# Reading the interface of a minibinder against a Myxococcus DUF3892 protein

The target is a DUF3892 domain-containing protein from Myxococcus, possibly just one domain of it. The site is made mostly of loops, and the binder is a 63-residue minibinder with three helices.

Target sequence: MHLPGHLPRALKAAYLPGGRDSPAPEGDPPLRIVVREVGGVFMRYITQIRLEGGALHEHIARLRWKEGNEVGEGSRLELVQWLKAGGDARVQTWPRDVKVEVIDARPPYLRTKANGILTDNLLELPRF

Starting binder: SLEEEIRELLEAFRRLAEVTGEPRFYRLFLEAVERGDIEEMKRVAREARRWILERGYFALLNQ

Folding the sequences together gives this model.
Amino acid sequence: MHLPGHLPRALKAAYLPGGRDSPAPEGDPPLRIVVREVGGVFMRYITQIRLEGGALHEHIARLRWKEGNEVGEGSRLELVQWLKAGGDARVQTWPRDVKVEVIDARPPYLRTKANGILTDNLLELPRF
Amino acid sequence: SLEEEIRELLEAFRRLAEVTGEPRFYRLFLEAVERGDIEEMKRVAREARRWILERGYFALLNQ
Repeated sequence: MHLPGHLPRALKAAYLPGGRDSPAPEGDPPLRIVVREVGGVFMRYITQIRLEGGALHEHIARLRWKEGNEVGEGSRLELVQWLKAGGDARVQTWPRDVKVEVIDARPPYLRTKANGILTDNLLELPRF
Repeated sequence: SLEEEIRELLEAFRRLAEVTGEPRFYRLFLEAVERGDIEEMKRVAREARRWILERGYFALLNQ
């Protein structure tokens, strides 16, 4: 292996599931979803999606999320409006969390930023 | 840029191998980068992401 061998301390912190809430074992979501570290500004971590009318990003009709210790659910339009108002929504994934973006189509829809190598994460989320 | 994303992923794969003791994804990804094989880079990254999620390795990777 040709890469430098030492691990930066800042990188370890970047991979902590932020804002980790102690899991409530009964009826709780799948293990290992939860840890958050951001104080003061609530981030919504999208955890599940509901598709209607197809299987593309445009067909995401409802989303569920965590926000601190709270669970939320709303329509695509509600989340779009919240994001446009300055809200911060992400998907917890590897190698780092990715931000949810509004695509300003008609009607608007959501996606995570796809880079050249990694694909969008929203469509991979569990359904409800 | 694409080059920056590849560098970031190389580092992420290297740490995955260190933390988990599983060097396969790092080896495969590095080989794909050496060949300039973008489609293989994508395949390996998707597979590693799935593998990490299935095993709950996020907590371990964030220590």

At the start, the binder's first and third helices lie against two stretches of the target, Thr93 to Arg96 and Asn115 to Thr119. Every structure and outcome here is a computational prediction that no experiment has tested. Each candidate is made from the best design so far and compared with it. Mutations are always in the binder.

## Candidate 1: glutamate 5 to aspartate

Glu5, in the first helix, rests against the target's Asn115, Gly116 and Ile117 and hydrogen-bonds to the backbone from Gly116 to Leu118. With aspartate, the modelled interface improves, and the mutation is kept.

The binder shifts, Asp5 retains the Asn115 contact and the Gly116 bond, and the binder's Glu8 gains a hydrogen bond to Asn115. The shorter side chain probably lets the helix settle more favorably against this loop.

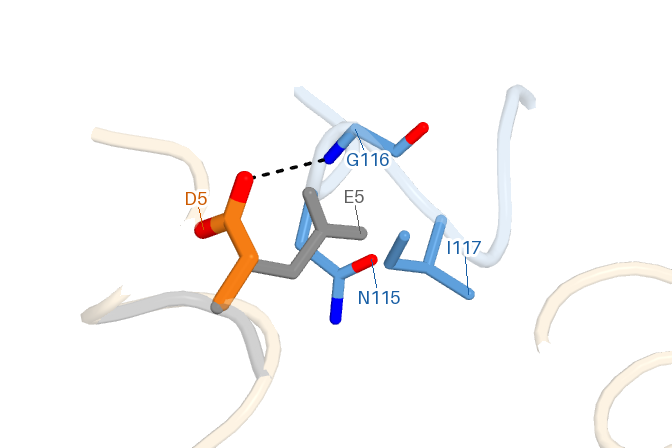
Glutamate 5 to aspartate beside Asn115, Gly116 and Ile117, with the old side chain gray, the new one orange and target residues blue. Each close-up shows one of several predicted models, with close polar atoms joined by dashes; the text counts only contacts that most of the models share.

## Candidate 2: leucine 16 to methionine

Leu16, further along that helix, only grazes the target's Trp94. The candidate scores above the best design so far, so Met16 joins Asp5.

Methionine also just brushes Trp94. The binder repositions, but the contacts do not explain the gain.

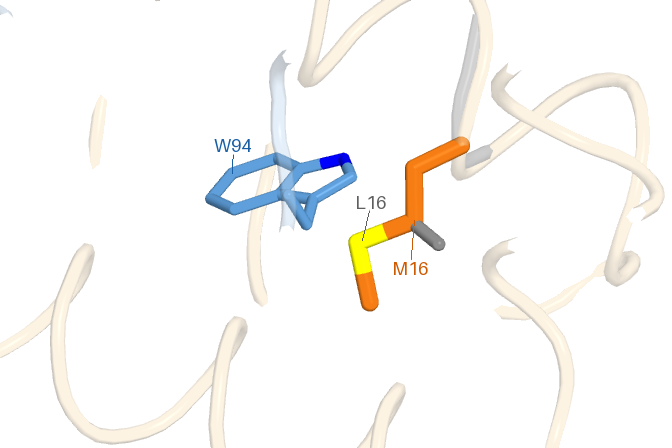
Leucine 16 to methionine near the target's Trp94.

## Candidate 3: leucine 9 to asparagine

Leu9, in the first helix, bridges both target stretches, touching Trp94, Pro95, Asn115 and Ile117. Asparagine is predicted to impair binding severely.

Asn9 meets Gly116 and hydrogen-bonds to the Ile117 backbone but leaves Trp94 and Pro95, while Asp5 loses its bonds to Asn115 and Gly116. A polar group seems a poor substitute for leucine's hydrophobic bridge.

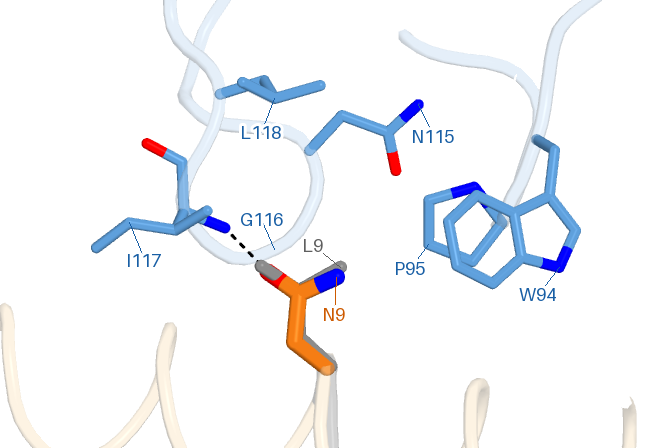
Leucine 9 to asparagine among the target's Trp94, Pro95 and Asn115 to Leu118.

## Candidate 4: aspartate 5 to glutamate

Asp5 now touches the target's Asn115 and Ile117, with hydrogen bonds from its own backbone to Asn115 and to the backbone of Gly116. When glutamate returns, the modelled interface deteriorates.

Glu5 bonds to the Ile117 and Leu118 backbone instead, and the binder's Glu8 and Leu9 both lose Asn115. The extra length apparently moves the helix off that residue.

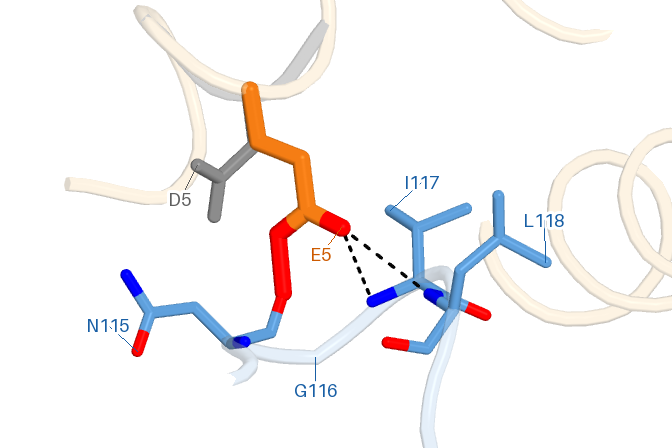
Aspartate 5 to glutamate along the target's Asn115 to Leu118.

## Candidate 5: glutamate 8 to lysine

Glu8, in the first helix, forms a salt bridge with the target's Arg96 and a hydrogen bond with Asn115. The lysine candidate scores far below the best design so far.

Lys8 finds no lasting partner, and Asp5 loses its hydrogen bonds as the binder moves. Placing a positive charge opposite an arginine is the likely problem.

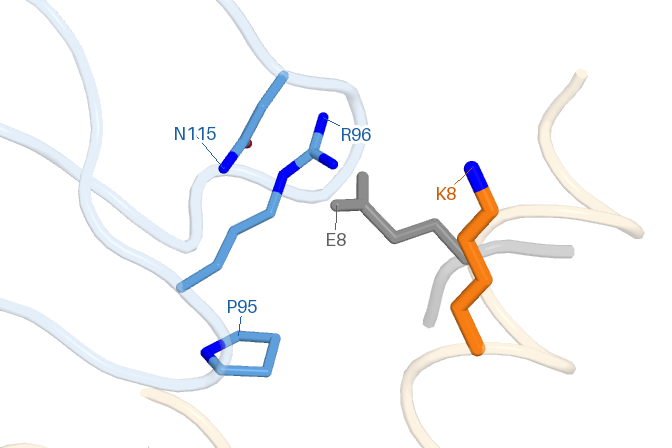
Glutamate 8 to lysine near the target's Pro95, Arg96 and Asn115.

## Candidate 6: lysine 42 to tyrosine

Lys42, in the third helix, lies against the target's Ile117. With tyrosine, the modelled interface deteriorates sharply.

Tyr42 still touches Ile117, but Asp5 loses its hold on Asn115 and Gly116. The rigid ring may displace the binder where a flexible lysine could bend aside.

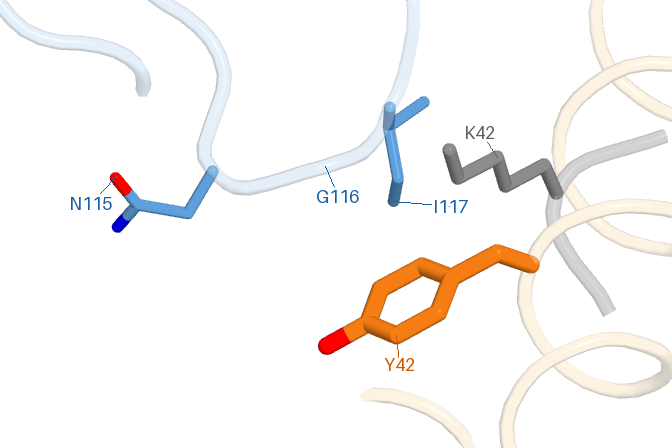
Lysine 42 to tyrosine beside the target's Asn115, Gly116 and Ile117.

## Candidate 7: leucine 9 to alanine

Leu9 reaches the target's Trp94 and Pro95 on one side and Asn115 and Ile117 on the other. Trimming it to alanine is predicted to impair binding.

Ala9 touches only Ile117 and Leu118. The binder's Met16, Phe29 and Ile38 gain contacts, but these apparently cannot make up for a side chain too short to span the site.

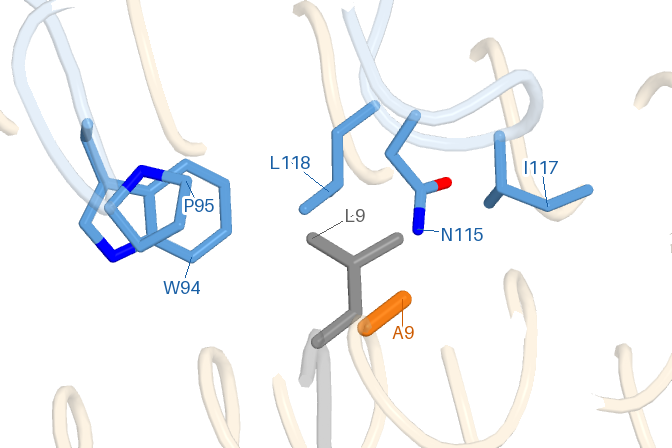
Leucine 9 to alanine among the target's Trp94, Pro95, Asn115, Ile117 and Leu118.

## Candidate 8: asparagine 62 to lysine

Asn62, in the binder's tail, hydrogen-bonds to the backbone of the target's Thr93. The candidate scores about level with the best design so far and is not adopted.

Lys62 gives up that bond and only skims Gln92, which suggests this peripheral bond contributes little.

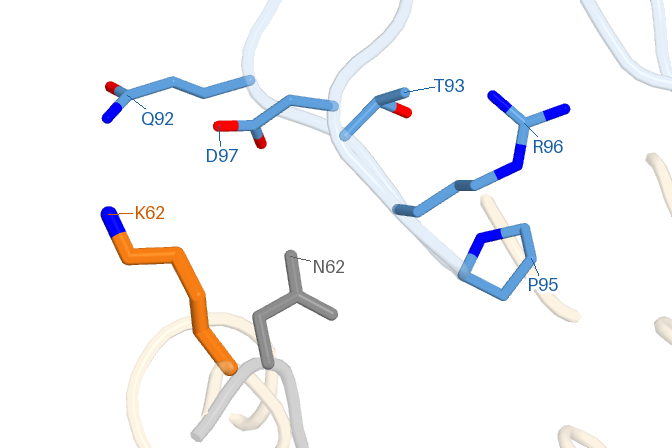
Asparagine 62 to lysine near the target's Gln92, Thr93 and Pro95 to Asp97.

## Candidate 9: leucine 9 to proline, glutamate 34 to arginine

Leu9 links the two target stretches, whereas Glu34, in the second helix, has no regular contact with the target. Together, the mutations are predicted to impair binding.

Arg34 stays clear of the target too. Pro9 touches only Ile117 and Leu118, and the binder's Ala45 and Arg49 lose Leu118. Proline is short and tends to distort helices, making it the likelier cause, though the two effects cannot be separated.

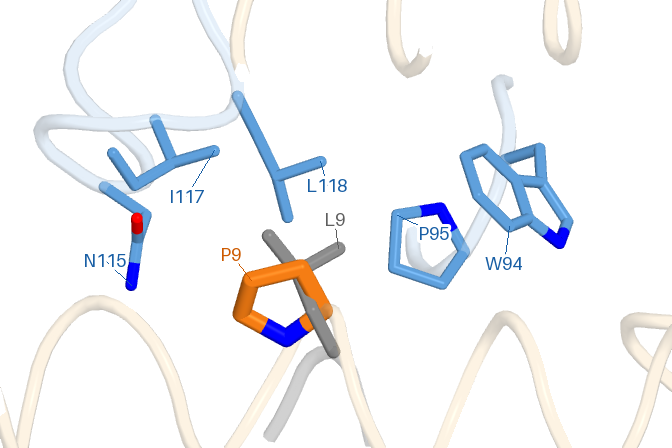
Leucine 9 to proline among the target's Trp94, Pro95, Asn115, Ile117 and Leu118.

## Candidate 10: phenylalanine 13 to leucine, arginine 49 to phenylalanine

Phe13, in the first helix, sits against the target's Trp94. Arg49, in the third, touches Leu118 and hydrogen-bonds to Asn121. This pair scores far below the best design so far.

The binder can no longer be placed reliably, so there are no new contacts to interpret. Losing the aromatic partner of Trp94, the arginine's polar tip, or both could be responsible.

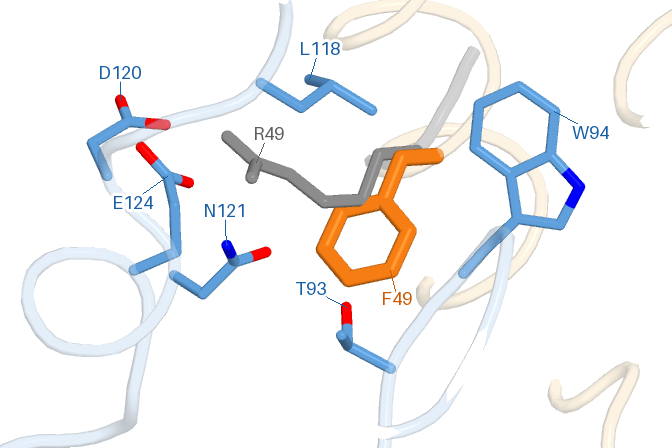
Arginine 49 to phenylalanine, overlaid on the earlier pose near the target's Trp94, Leu118, Asn121 and Glu124.

## Candidate 11: arginine 35 to leucine, alanine 45 to asparagine

Arg35, in the second helix, makes no consistent target contact, while Ala45, in the third, nestles against the target's Leu118. Here the modelled interface deteriorates drastically.

Again the binder's placement is uncertain. A larger, polar residue may not fit against Leu118, but a contribution from Leu35 cannot be excluded.

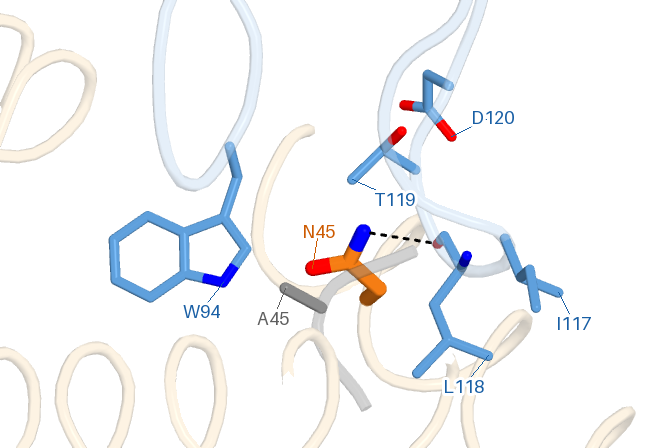
Alanine 45 to asparagine near the target's Trp94 and Ile117 to Asp120.

## Candidate 12: arginine 14 to glutamate, phenylalanine 58 to tyrosine

Arg14, in the first helix, has no stable target partner, and Phe58, in the tail, touches the target's Gln92. The pair is predicted to improve binding, and both mutations are carried forward with Asp5 and Met16.

The binder readjusts so that Glu14 meets the target's Ala10 and Tyr58 lies against Pro25 and Pro29, although Arg49 loses its bond to Asn121. Aromatic rings pair well with prolines, and the wider footprint may help, but neither mutation can be credited alone.

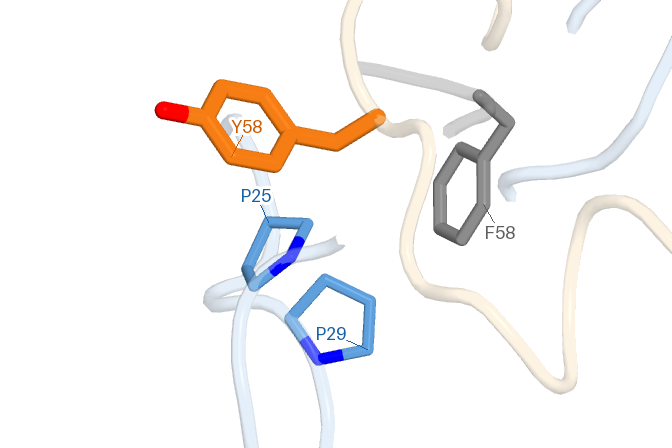
Phenylalanine 58 to tyrosine beside the target's Pro25 and Pro29.

## Candidate 13: aspartate 5 to glutamate

In the updated design, Asp5 still hydrogen-bonds to the target's Asn115 and Gly116. Glutamate scores below it in this setting too.

Glu5 touches Asn115 through Ile117 and bonds to the Gly116 and Ile117 backbone, yet Glu8 and Leu9 again lose Asn115. What seems to matter is how position 5 places its neighbors.

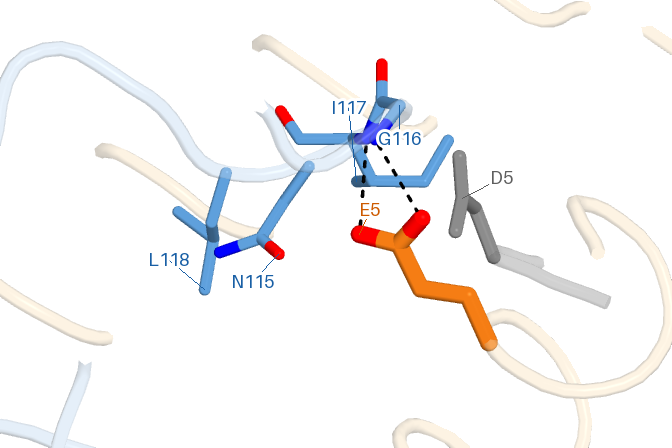
Aspartate 5 to glutamate beside the target's Asn115 to Leu118.

## Candidate 14: arginine 49 to lysine

Arg49 now lies along the target's Trp94 and Leu118 and forms a salt bridge with Glu124. With lysine, the modelled interface deteriorates.

Lys49 keeps these partners and adds a hydrogen bond to Asn121, so the contacts offer no clear explanation. Arginine's broad, flat end may simply fit better.

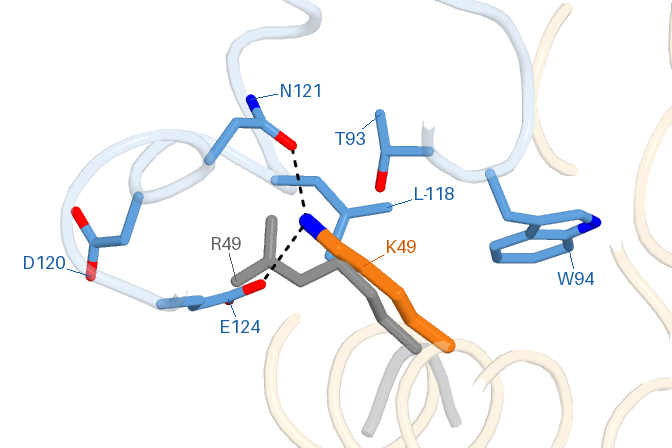
Arginine 49 to lysine among the target's Trp94, Leu118, Asn121 and Glu124.

## Candidate 15: glutamate 8 to aspartate, leucine 9 to tryptophan

Glu8 engages the target's Arg96 and Asn115, and Leu9 touches Trp94, Pro95, Asn115 and Ile117. Changing both is predicted to impair binding greatly.

Asp8 keeps the salt bridge but loses Asn115. Trp9 retains Trp94 and Pro95 while trading Asn115 and Ile117 for Leu118 and Thr119, and Asp5 loses its hydrogen bonds. The bulky ring, the shorter acid, or both may put the helix out of register.

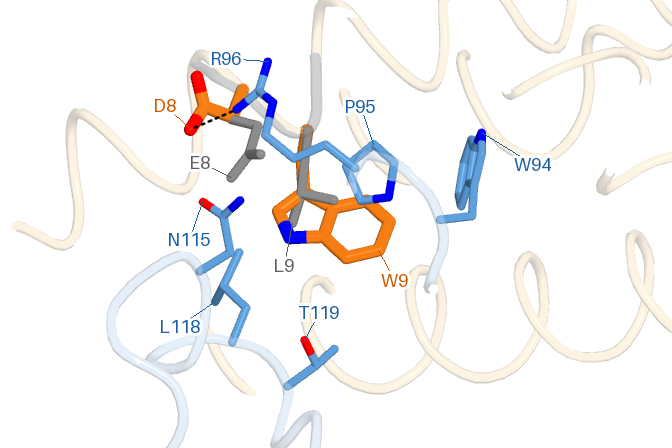
Glutamate 8 to aspartate and leucine 9 to tryptophan near the target's Trp94 to Arg96, Asn115, Leu118 and Thr119.

## Candidate 16: methionine 16 to isoleucine, proline 23 to glutamate

Met16 has no persistent target contact at this stage, and Pro23, in the second helix, just brushes the target's Ala14. The candidate scores far below the best design so far.

The binder docks differently, with Ile16 against the target's Phe42 and Glu23 free. Either mutation might alter how the binder's helices sit together, but the contacts do not reveal the cause.

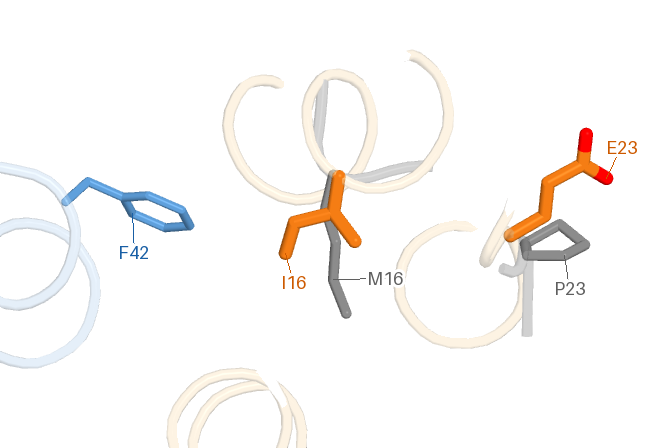
Methionine 16 to isoleucine and proline 23 to glutamate, with the target's Phe42.

## Candidate 17: glycine 21 to phenylalanine

Gly21, in the loop after the first helix, makes glancing contact with the target's Arg20. With phenylalanine, the modelled interface deteriorates severely.

The binder takes up another orientation, in which Phe21 has no steady partner. Glycine allows backbone angles that other residues resist, and this turn may need them.

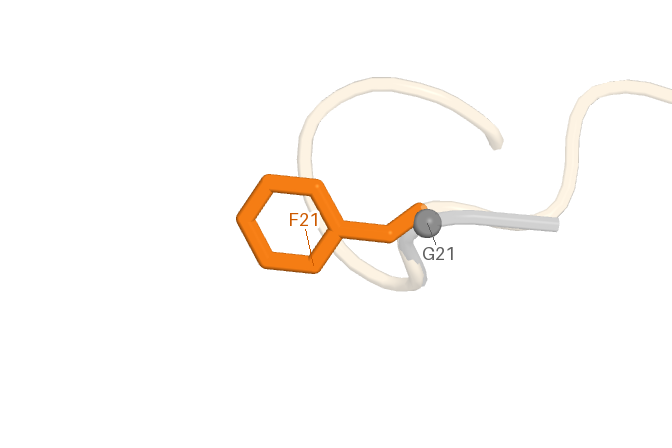
Glycine 21 to phenylalanine, with no target residue close enough to be drawn.

## What this target wants from a binder

The best design overall is candidate 12, carrying Asp5, Glu14, Met16 and Tyr58. It scores far above the starting binder, and its interface is predicted with confidence.

Final binder: SLEEDIRELLEAFERMAEVTGEPRFYRLFLEAVERGDIEEMKRVAREARRWILERGYYALLNQ

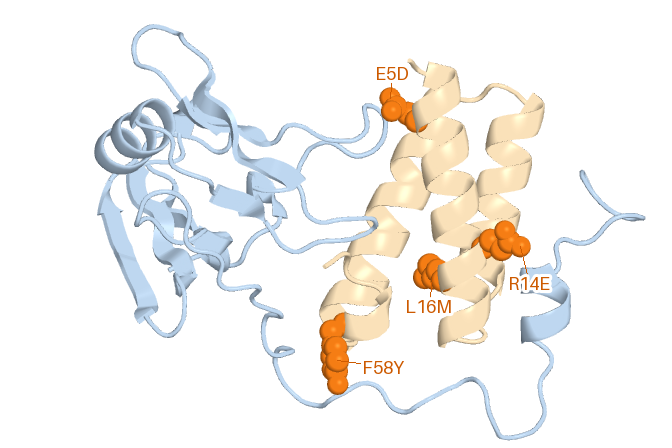
The final complex, with the target pale blue, the binder pale orange and side chains that differ from the start as orange spheres.

The predictions favor a largely hydrophobic center. The binder's Leu9, Ala12, Phe13, Ala48, Ile52 and Leu61 surround the target's Trp94, while Leu2, Met41, Lys42 and Ala45 cover Ile117 and Leu118. Position 9 does best with a medium-sized hydrophobic side chain that spans both patches.

Around that center, they favor a short acid at position 5 for the target's Asn115 and Gly116, glutamate at 8 for Arg96 and Asn115, and arginine at 49 for Glu124. Methionine at 16 helps for unclear reasons, and Glu14 and Tyr58 are supported as a pair that extends the edge of the interface.

They argue against a positive charge at 8, a bulky ring at 21 or 42, and a small or polar residue at 9. Changes at 13, 23 and 45 deserve caution, though each was tested only alongside another mutation. Above all, the predictions favor preserving the first helix's hold on Asn115, which is weakened in many of the lower-scoring candidates.